# Substitutions in an antibody Fv against glutamyl-tRNA synthetase

A methionine just past a short loop marks this site on a gammaproteobacterial glutamyl-tRNA synthetase, the enzyme that loads glutamate onto tRNA. Every structure and binding verdict here came from computation rather than experiment.

Target sequence, possibly a single domain: MARQPLEVVRDKLAAISDWTAENVHHAIQATADELEVGMGKVGMPLRVAVTGVGQSPALDVTVHAIGKSRSVDRINKALAFIAEREGQAS

Starting Fv: VH: QVQLQESGPGLVKPSETLSLTCTVSGYVIFGGSYWGWIRQPPGKGLEWIGSIYHSRRTNYNPSLKTRVTISVDTSKNQFSLKLSSVTAADTAVYYCARMPEPYQFPENGNDDDLFIWGQGTMVTVSS VL: QSALTQPPSASGSPGQSVTISCTGTSSDVVRINDASWYQQHPGKAPKLMIYEANDRPSGVPDRFSGSKSGNTASLTVSGLQAEDEADYYCSSYTRGYELVFGGGTKLTVL

Predicted starting complex, target first:
């Protein structure tokens, strides 16, 4: 599901010291590596979390343009929404 | 429906520059995809030549890098290949392609998010 | 030498299953989780059959399936039909985002 990719990529994005599109790409790639999935399995939930849609300019460029703080905040809001739905199901 | 069509000379003399254009229909060339070239010598396998992404971000096969230029003409919704200093080894079918960015995942069966091949055009390098 | 290795040929009888392997030389070079599979009939452009190791485009029959284990991606064609006779290529990206193709596998339906 989308929760784990979002948690891992949020932490890696937050840890970037030099905020560039290239380092955003590396964070997404490192997330996919850690989870042993293809890049799309991380990229799609991340794109929806930070843009609200499934289509956008290149994700690394888009996340870079949005900025680290706002991107992390949007990911946290998406995670809070997921947590609420899971709690209601229980 | 996205379609890609190659055009250009089918015969190129050795030492000259191979020049091809890919015309894209059903999709506007804008950021979000890689636009690329792949070739296949007769009876042989597929070889990626290079791709262009966003306005000027290019990525080329290291074995061809010194001879390759890929560019986009957004006003004509086209992208192109130039391969300089050709030899007989460059004889191949050349395909243009739309390659989704690495983060792309098709939604609701939308095939426009997928890797799409052009028709292919044979280019022969001969005197 | 390609960073993705495929057997040069494979064969099966109608109705049977065949699996074609695609092995990367190192996970540090090629990302097998991003693997795609293409079918190419003679004289035609390749057609995408599988992407991201195990996902299938709409319109591709579910008898085509992809899998992965370690540094190997596999394409399985079940319920073999005569029209499945074609060349099959795997591809994936290096970590530097360079596209790599395997050498291709000629599938023969006996």
């Amino acid at each position: 599901m989308a929760r784990q990719p979002l948690e891992v990529v949020r932490d890696k994005l937050a840890a970037i010291s030099d905020w560039t599109a290239e380092n955003v790409h590396h964070a997404i790639q490192a997330t996919a590596d850690e989870l042993e999935v293809g890049m799309g399995k991380v990229g799609m939930p991340l794109r929806v979390a930070v843009t609200g849609v499934g289509q956008s300019p290149a994700l690394d460029v888009t996340v870079h343009a949005i900025g680290k703080s706002r991107s992390v905040d949007r990911i946290n809001k998406a995670l809070a929404f997921i947590a609420e739905r899971e709690g209601q199901a229980s | 429906q996205v379609q890609l069509q190659e055009s250009g000379p089918g015969l190129v003399k050795p030492s000259e520059t191979l020049s091809l254009t890919c015309t894209v229909s059903g999709y506007v060339i804008f950021g979000g995809s890689y636009w690329g070239w792949i070739r296949q010598p007769p009876g042989k396998g597929l070889e990626w030549i290079g791709s262009i992404y966003h306005s000027r971000r290019t990525n080329y096969n290291p074995s061809l890098k010194t001879r390759v230029t890929i560019s986009v003409d957004t006003s004509k919704n086209q992208f192109s290949l130039k391969l300089s200093s050709v030899t007989a080894a460059d004889t191949a079918v050349y395909y243009c392609a739309r390659m989704p960015e690495p983060y792309q995942f098709p939604e609701n069966g939308n095939d426009d998010d997928l890797f799409i091949w052009g028709q292919g055009t044979m280019v022969t390098v001969s005197s | 030498q390609s960073a993705l290795t495929q057997p040069p040929s494979a064969s099966g009888s109608p109705g049977q299953s065949v699996t074609i392997s695609c092995t990367g030389t190192s996970s540090d070079v090629v990302r097998i989780n991003d693997a795609s599979w293409y079918q190419q009939h003679p004289g035609k452009a390749p057609k995408l059959m599988i992407y991201e190791a195990n996902d299938r485009p709409s319109g591709v029959p579910d008898r085509f399936s992809g899998s992965k284990s370690g540094n190997t991606a596999s394409l399985t064609v079940s319920g073999l039909q005569a029209e499945d006779e074609a060349d099959y290529y795997c591809s994936s990206y290096t970590r530097g985002y360079e596209l790599v193709f395997g050498g291709g596998t000629k599938l023969t339906v006996l």

Binder residues carry H: (heavy chain) or L: (light chain), numbered sequentially along each chain; unprefixed residues belong to the target. Each step was made on, and compared with, the template, the best design up to that point.

## Step 1: H:Y103→E

The grip of the H:Y103→E variant was predicted to tighten, and it became the template. The CDR-H3 tyrosine had hydrogen-bonded to H25 and D60 and lain against H25, I28, M39, L59 and D60. Glutamate kept the H25 bond and the packing on M39 and L59. Meanwhile, L:R31 gained a hydrogen bond to the V37 backbone and L:E52 to the M39 backbone, so the smaller residue may have let the light chain settle closer.

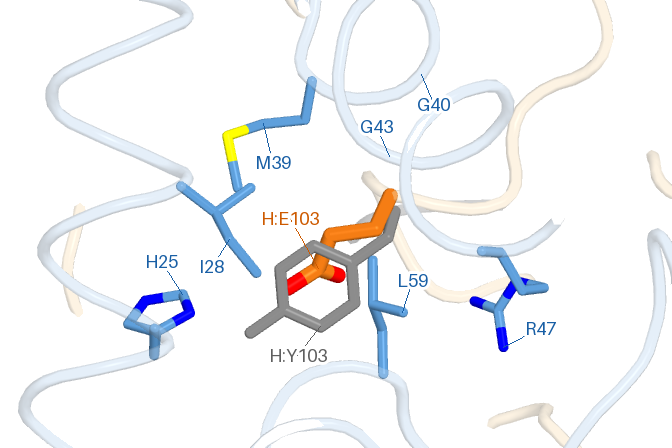
H:Y103→E near H25, M39 and L59, with the old side chain gray, the new one orange and target residues blue. The close-ups each come from a single predicted structure, whose polar contacts are dashed; the text goes by what most predictions agree on, which may be fewer bonds.

## Step 2: L:R95→M

Once L:R95→M was in the sequence, predicted affinity was lower. The CDR-L3 arginine had packed and hydrogen-bonded against Q29 and formed a salt bridge with D33. Methionine held Q29 only through its own backbone, and L:R31 lost its V37 bond. Losing the charge pair was a plausible cause.

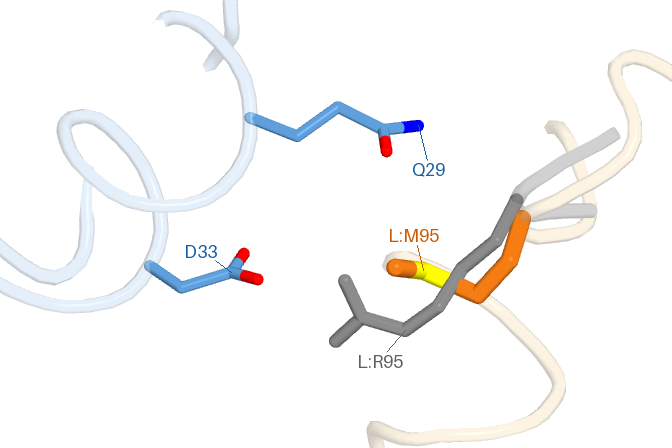
L:R95→M beside Q29 and D33.

## Step 3: L:D34→R

L:D34→R likely disfavored complex formation strongly, as modelling found no reliable pose. The CDR-L1 aspartate had hydrogen-bonded to the M39 backbone. A short carboxylate suits an exposed backbone NH, whereas a long, positive arginine cannot accept such a bond.

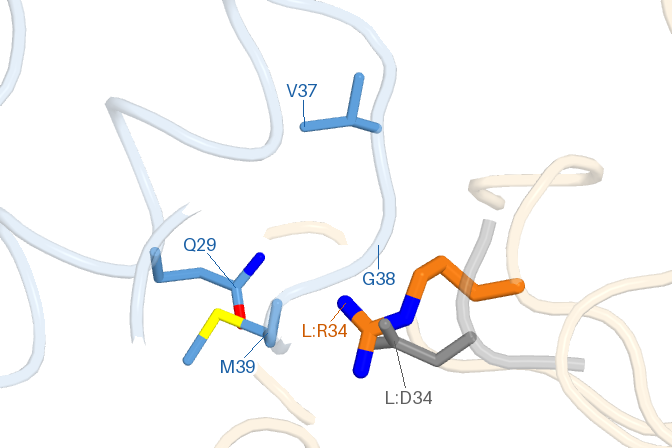
L:D34→R beside V37, G38 and M39.

## Step 4: L:R31→Y

With L:R31→Y, the binder was expected to bind far less tightly, and its placement became uncertain. This CDR-L1 arginine had packed on Q29 and M39, paired with D33 and bonded to the V37 backbone. A neutral, rigid ring probably could not cover all those roles.

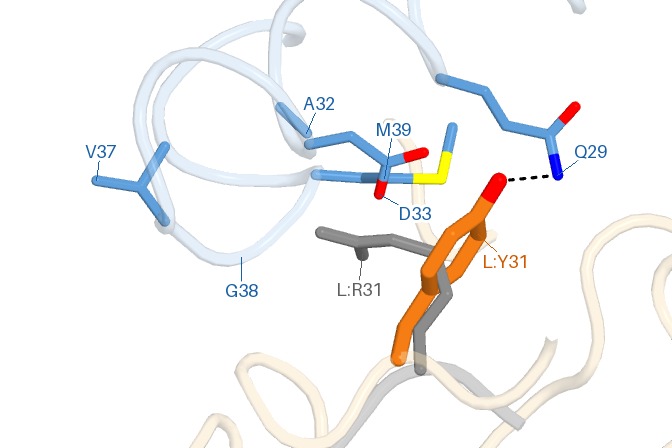
L:R31→Y among Q29, D33, V37 and M39.

## Step 5: H:Y27→F/H:F105→Y/L:D34→G

The modelled grip of the H:Y27→F/H:F105→Y/L:D34→G variant loosened. H:F27, lacking the hydroxyl, lost the Q55 hydrogen bond, while H:Y105 rested on G40, which phenylalanine had only grazed. L:G34 gave up the M39 backbone bond, and L:R31 and L:E52 lost the bonds gained in step 1. Weaker anchoring around the loop seemed a reasonable explanation, though no substitution was isolated.

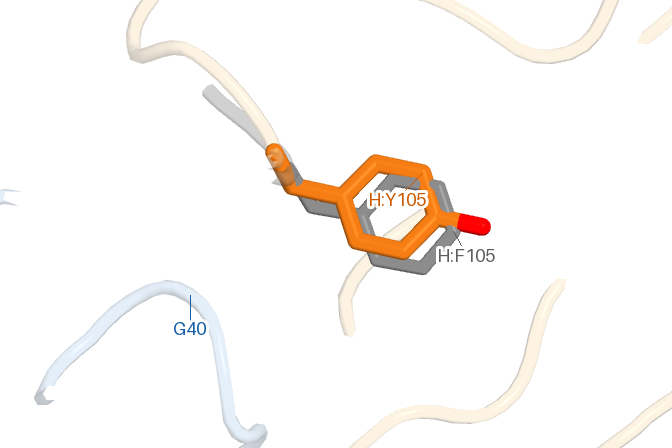
H:F105→Y beside G40.

## Step 6: H:Y27→L

Once H:Y27→L was in place, computed affinity was about unchanged, and the template stayed. Leucine in CDR-H1 lost the Q55 hydrogen bond and found no lasting replacement, suggesting that this contact mattered little.

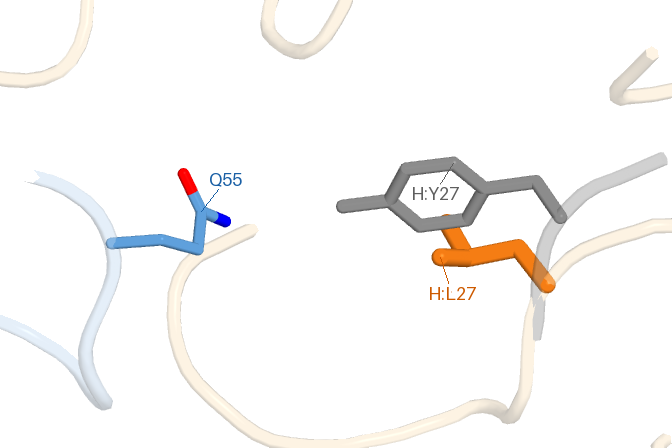
H:Y27→L near Q55.

## Step 7: H:Q104→N/L:N33→S

H:Q104→N/L:N33→S likely favored complex formation in the model, and the pair entered the template. In CDR-H3, glutamine had only brushed R47, G54 and Q55, whereas the shorter asparagine hydrogen-bonded to R47. In CDR-L1, serine kept the packing on V37 but left E36, and L:R31 gained packing on A32. Either substitution could have supplied the benefit.

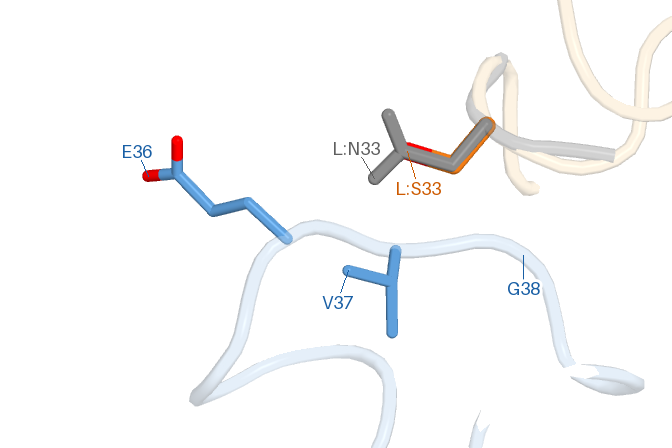
L:N33→S beside E36, V37 and G38.

## Step 8: H:E103→M/L:D34→L

With H:E103→M/L:D34→L, the binder was expected to bind much less tightly, and no dependable pose emerged. Hydrophobic side chains replaced the carboxylates that had bonded to H25 and the M39 backbone. Their separate effects remained unknown.

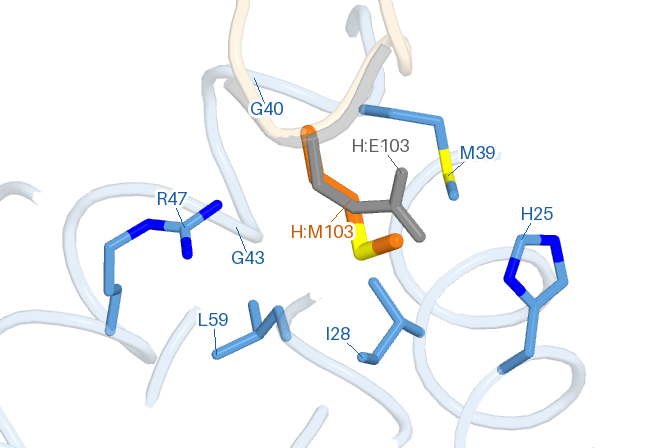
H:E103→M near H25, I28, M39 and L59.

## Step 9: H:P102→L/H:F105→I/L:R31→Q

The grip of the H:P102→L/H:F105→I/L:R31→Q variant was predicted to loosen sharply. H:L102 preserved proline's packing on M39 and its backbone bond with G40, and position H:105 remained marginal. L:Q31, however, merely skimmed Q29 and D33, without the salt bridge or V37 bond. L:R95 also lost its Q29 bond, and H:E101 sat near the like-charged D60. The contacts pointed toward L:R31→Q without proving it responsible.

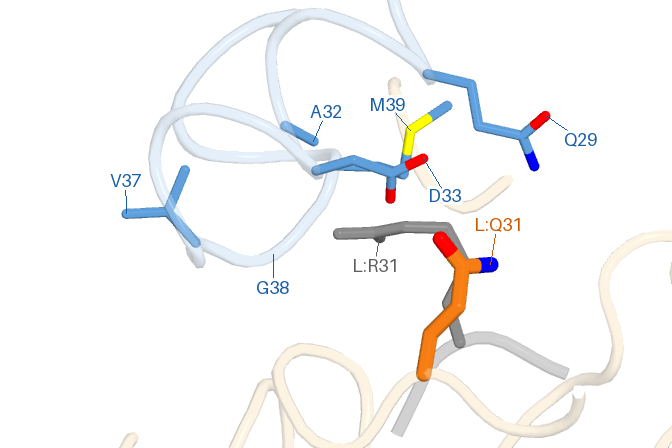
L:R31→Q among Q29, A32, D33 and V37.

## Step 10: H:E103→L/L:R95→K

Once H:E103→L/L:R95→K was introduced, predicted affinity was far lower. Leucine packed more widely, on H25, I28, M39 and L59, but lost the H25 hydrogen bond. Lysine kept the positive charge yet did not bridge to D33. H:P102 lost its G40 bond and L:R31 its A32 packing, although L:S33 gained a bond to the E36 backbone. Extra hydrophobic contact apparently could not offset the losses.

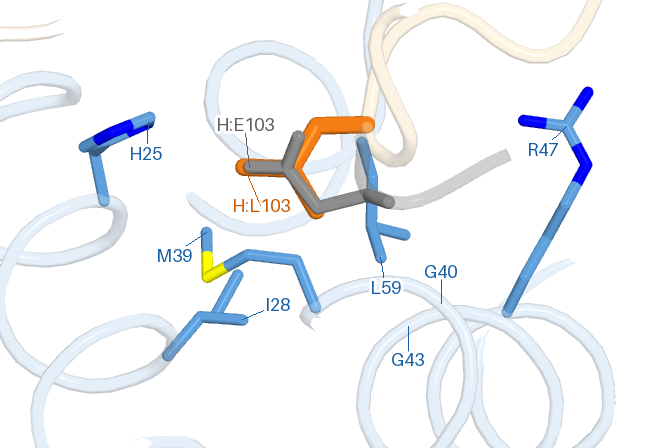
H:E103→L near H25, I28, M39 and L59.

## Step 11: L:S33→Y/L:R95→H

L:S33→Y/L:R95→H likely disfavored complex formation in the model. Tyrosine added packing on E36 to that on V37. Histidine stayed against Q29 but, shorter and mostly neutral, made no D33 salt bridge. L:R31 lost its A32 and V37 contacts. The missing bridge echoed step 2, though tyrosine's bulk may have contributed.

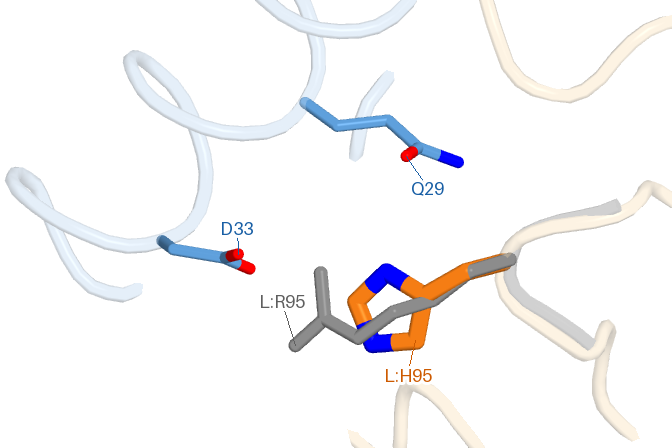
L:R95→H beside Q29 and D33.

## Step 12: L:R31→W/L:D55→W

With L:R31→W/L:D55→W, the binder was expected to bind far less tightly, with no credible placement. Bulky, neutral rings replaced the salt-bridge partners of D33 and, in CDR-L2, of K41. The cost of changing L:D55 alone could not be judged.

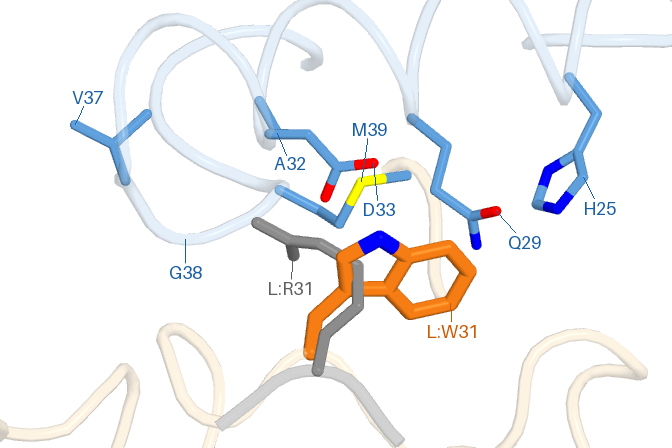
L:R31→W, overlaid on the template's pose, near Q29, D33 and M39.

## Step 13: L:S33→A/L:D34→N/L:E52→L

The computed grip of the L:S33→A/L:D34→N/L:E52→L variant loosened greatly, leaving its pose unresolved. L:E52 in CDR-L2 had packed on G38, bonded to the M39 and G40 backbone and paired with K41. Leucine could offer none of that polar chemistry, and asparagine removed the charge at L:34 as well. Alanine's effect beside V37 could not be separated.

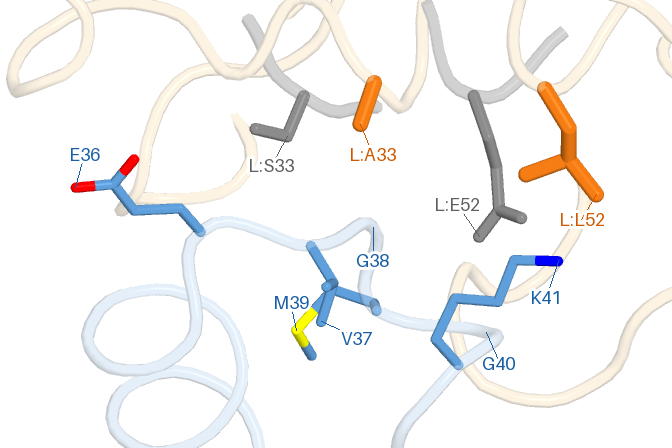
L:E52→L and L:S33→A along the stretch from E36 to K41.

## Step 14: H:N104→R/L:E52→D

Once H:N104→R/L:E52→D was in the sequence, expected affinity was much lower, and no pose was trustworthy. Arginine put a positive charge where asparagine had bonded to R47, inviting repulsion. Aspartate retained the negative charge but may have been too short to span the backbone and K41. Either could explain the result.

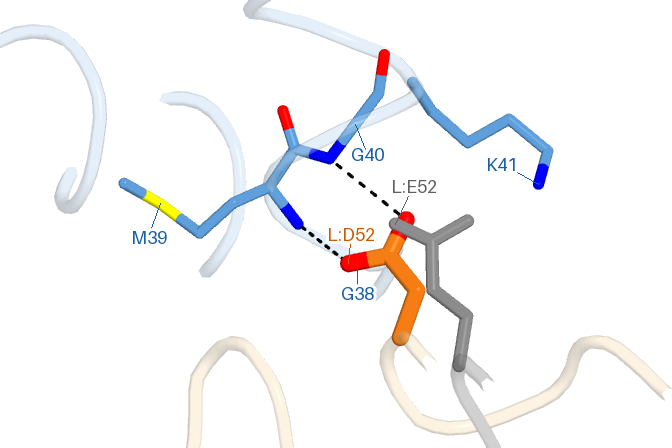
L:E52→D beside G38, M39, G40 and K41.

## Step 15: H:R57→S/L:E52→V

H:R57→S/L:E52→V likely disfavored complex formation heavily, since the complex could not be modelled with confidence. H:R57 in CDR-H2 had made only glancing contact with D60 and V61 in the template, so losing the well-connected L:E52 carboxylate was the likelier cause.

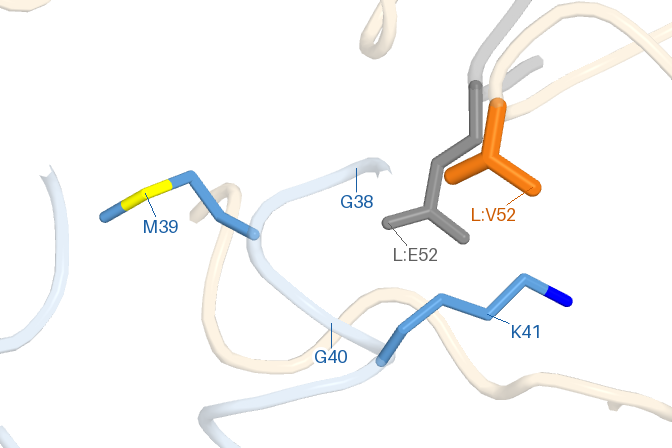
L:E52→V beside G38, M39, G40 and K41.

## Step 16: L:D34→I

With L:D34→I, the binder was expected to bind far less tightly, and no convincing pose appeared. Branched, nonpolar isoleucine could not bond to the M39 backbone. Alongside step 3, this suggested that the position needed a compact hydrogen-bond acceptor.

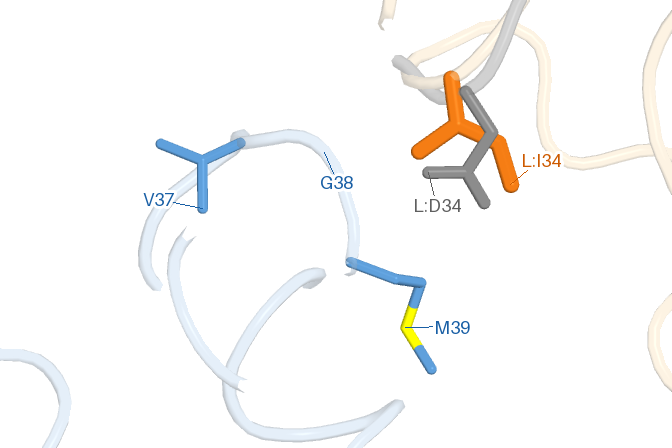
L:D34→I, overlaid on the template's pose, near V37, G38 and M39.

## Step 17: L:R31→N/L:Y97→S

The grip of the L:R31→N/L:Y97→S variant was predicted to loosen greatly. Asparagine only grazed A32, D33 and V37, presumably lacking arginine's reach and charge. Serine in CDR-L3 kept tyrosine's hydrogen bond to H25 but not its packing. H:Y53 and H:E101 gained packing on P57 and A58, respectively, but L:R95 lost its Q29 bond and H:E103 came near the like-charged D60.

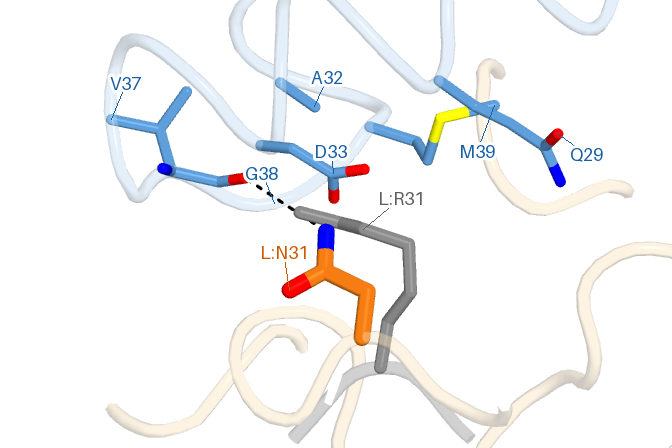
L:R31→N among Q29, A32, D33 and V37.

## Step 18: H:F30→S/H:F105→L/H:E107→P

Once H:F30→S/H:F105→L/H:E107→P was in place, predicted affinity was higher, and this variant became the template. H:30 in CDR-H1 and H:107 in CDR-H3 had no persistent target contact before or after, and leucine brushed G40 and M44 as phenylalanine had. The contacts did not explain the gain, though proline may have stiffened the loop.

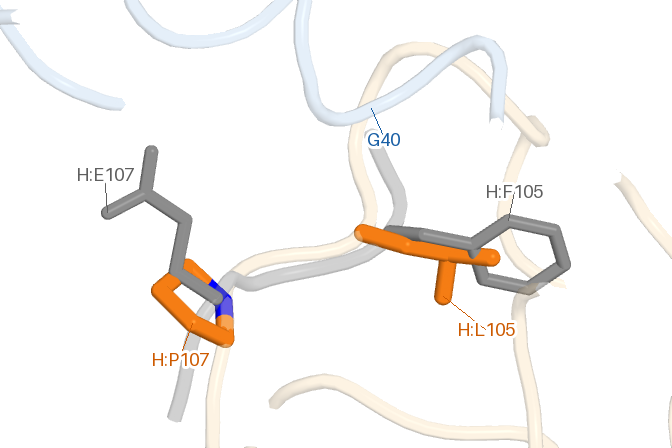
H:F105→L and H:E107→P, with target G40.

## The resulting design

The best design carried H:F30→S/H:Y103→E/H:Q104→N/H:F105→L/H:E107→P/L:N33→S. It was predicted to bind far better than the starting Fv, with a confidently modelled interface.

Final Fv: VH: QVQLQESGPGLVKPSETLSLTCTVSGYVISGGSYWGWIRQPPGKGLEWIGSIYHSRRTNYNPSLKTRVTISVDTSKNQFSLKLSSVTAADTAVYYCARMPEPENLPPNGNDDDLFIWGQGTMVTVSS VL: QSALTQPPSASGSPGQSVTISCTGTSSDVVRISDASWYQQHPGKAPKLMIYEANDRPSGVPDRFSGSKSGNTASLTVSGLQAEDEADYYCSSYTRGYELVFGGGTKLTVL

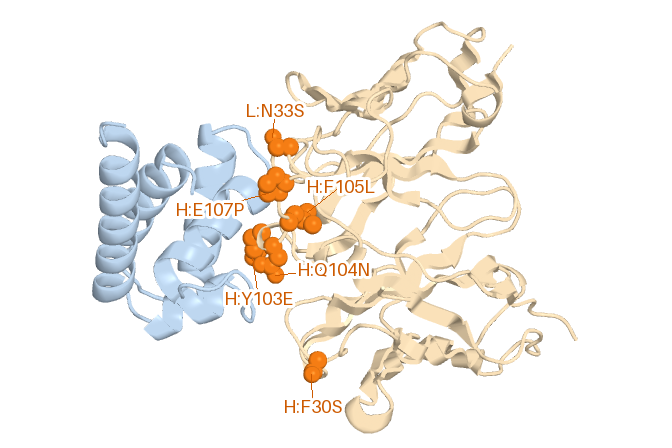
The whole final complex, with the target pale blue, the binder pale orange and side chains that differ from the start as orange spheres.

## What this target wants

The predictions favored polar anchors around M39. Carboxylates, aspartate at L:34 and glutamate at L:52, held the backbone at M39 and G40, while L:E52 and L:D55 paired with K41. Arginines at L:31 and L:95 gripped Q29 and D33, with L:R31 also reaching the V37 backbone.

In CDR-H3, the models preferred glutamate to tyrosine at H:103, against M39 and L59, although its H25 bond was absent from the final model. H:P102 covered M39 and bonded to G40. Asparagine at H:104, facing R47, and serine at L:33, on V37, were favored as a pair. Aromatic H:Y53 on A58 and L:Y97 on H25 completed the rim.

The predictions argued against neutralizing the anchors or putting bulky or hydrophobic residues in their place. Even the charge-preserving L:R95→K and L:E52→D fared poorly, though each came with another substitution. Peripheral positions such as H:27, H:30, H:105 and H:107 offered more room for change.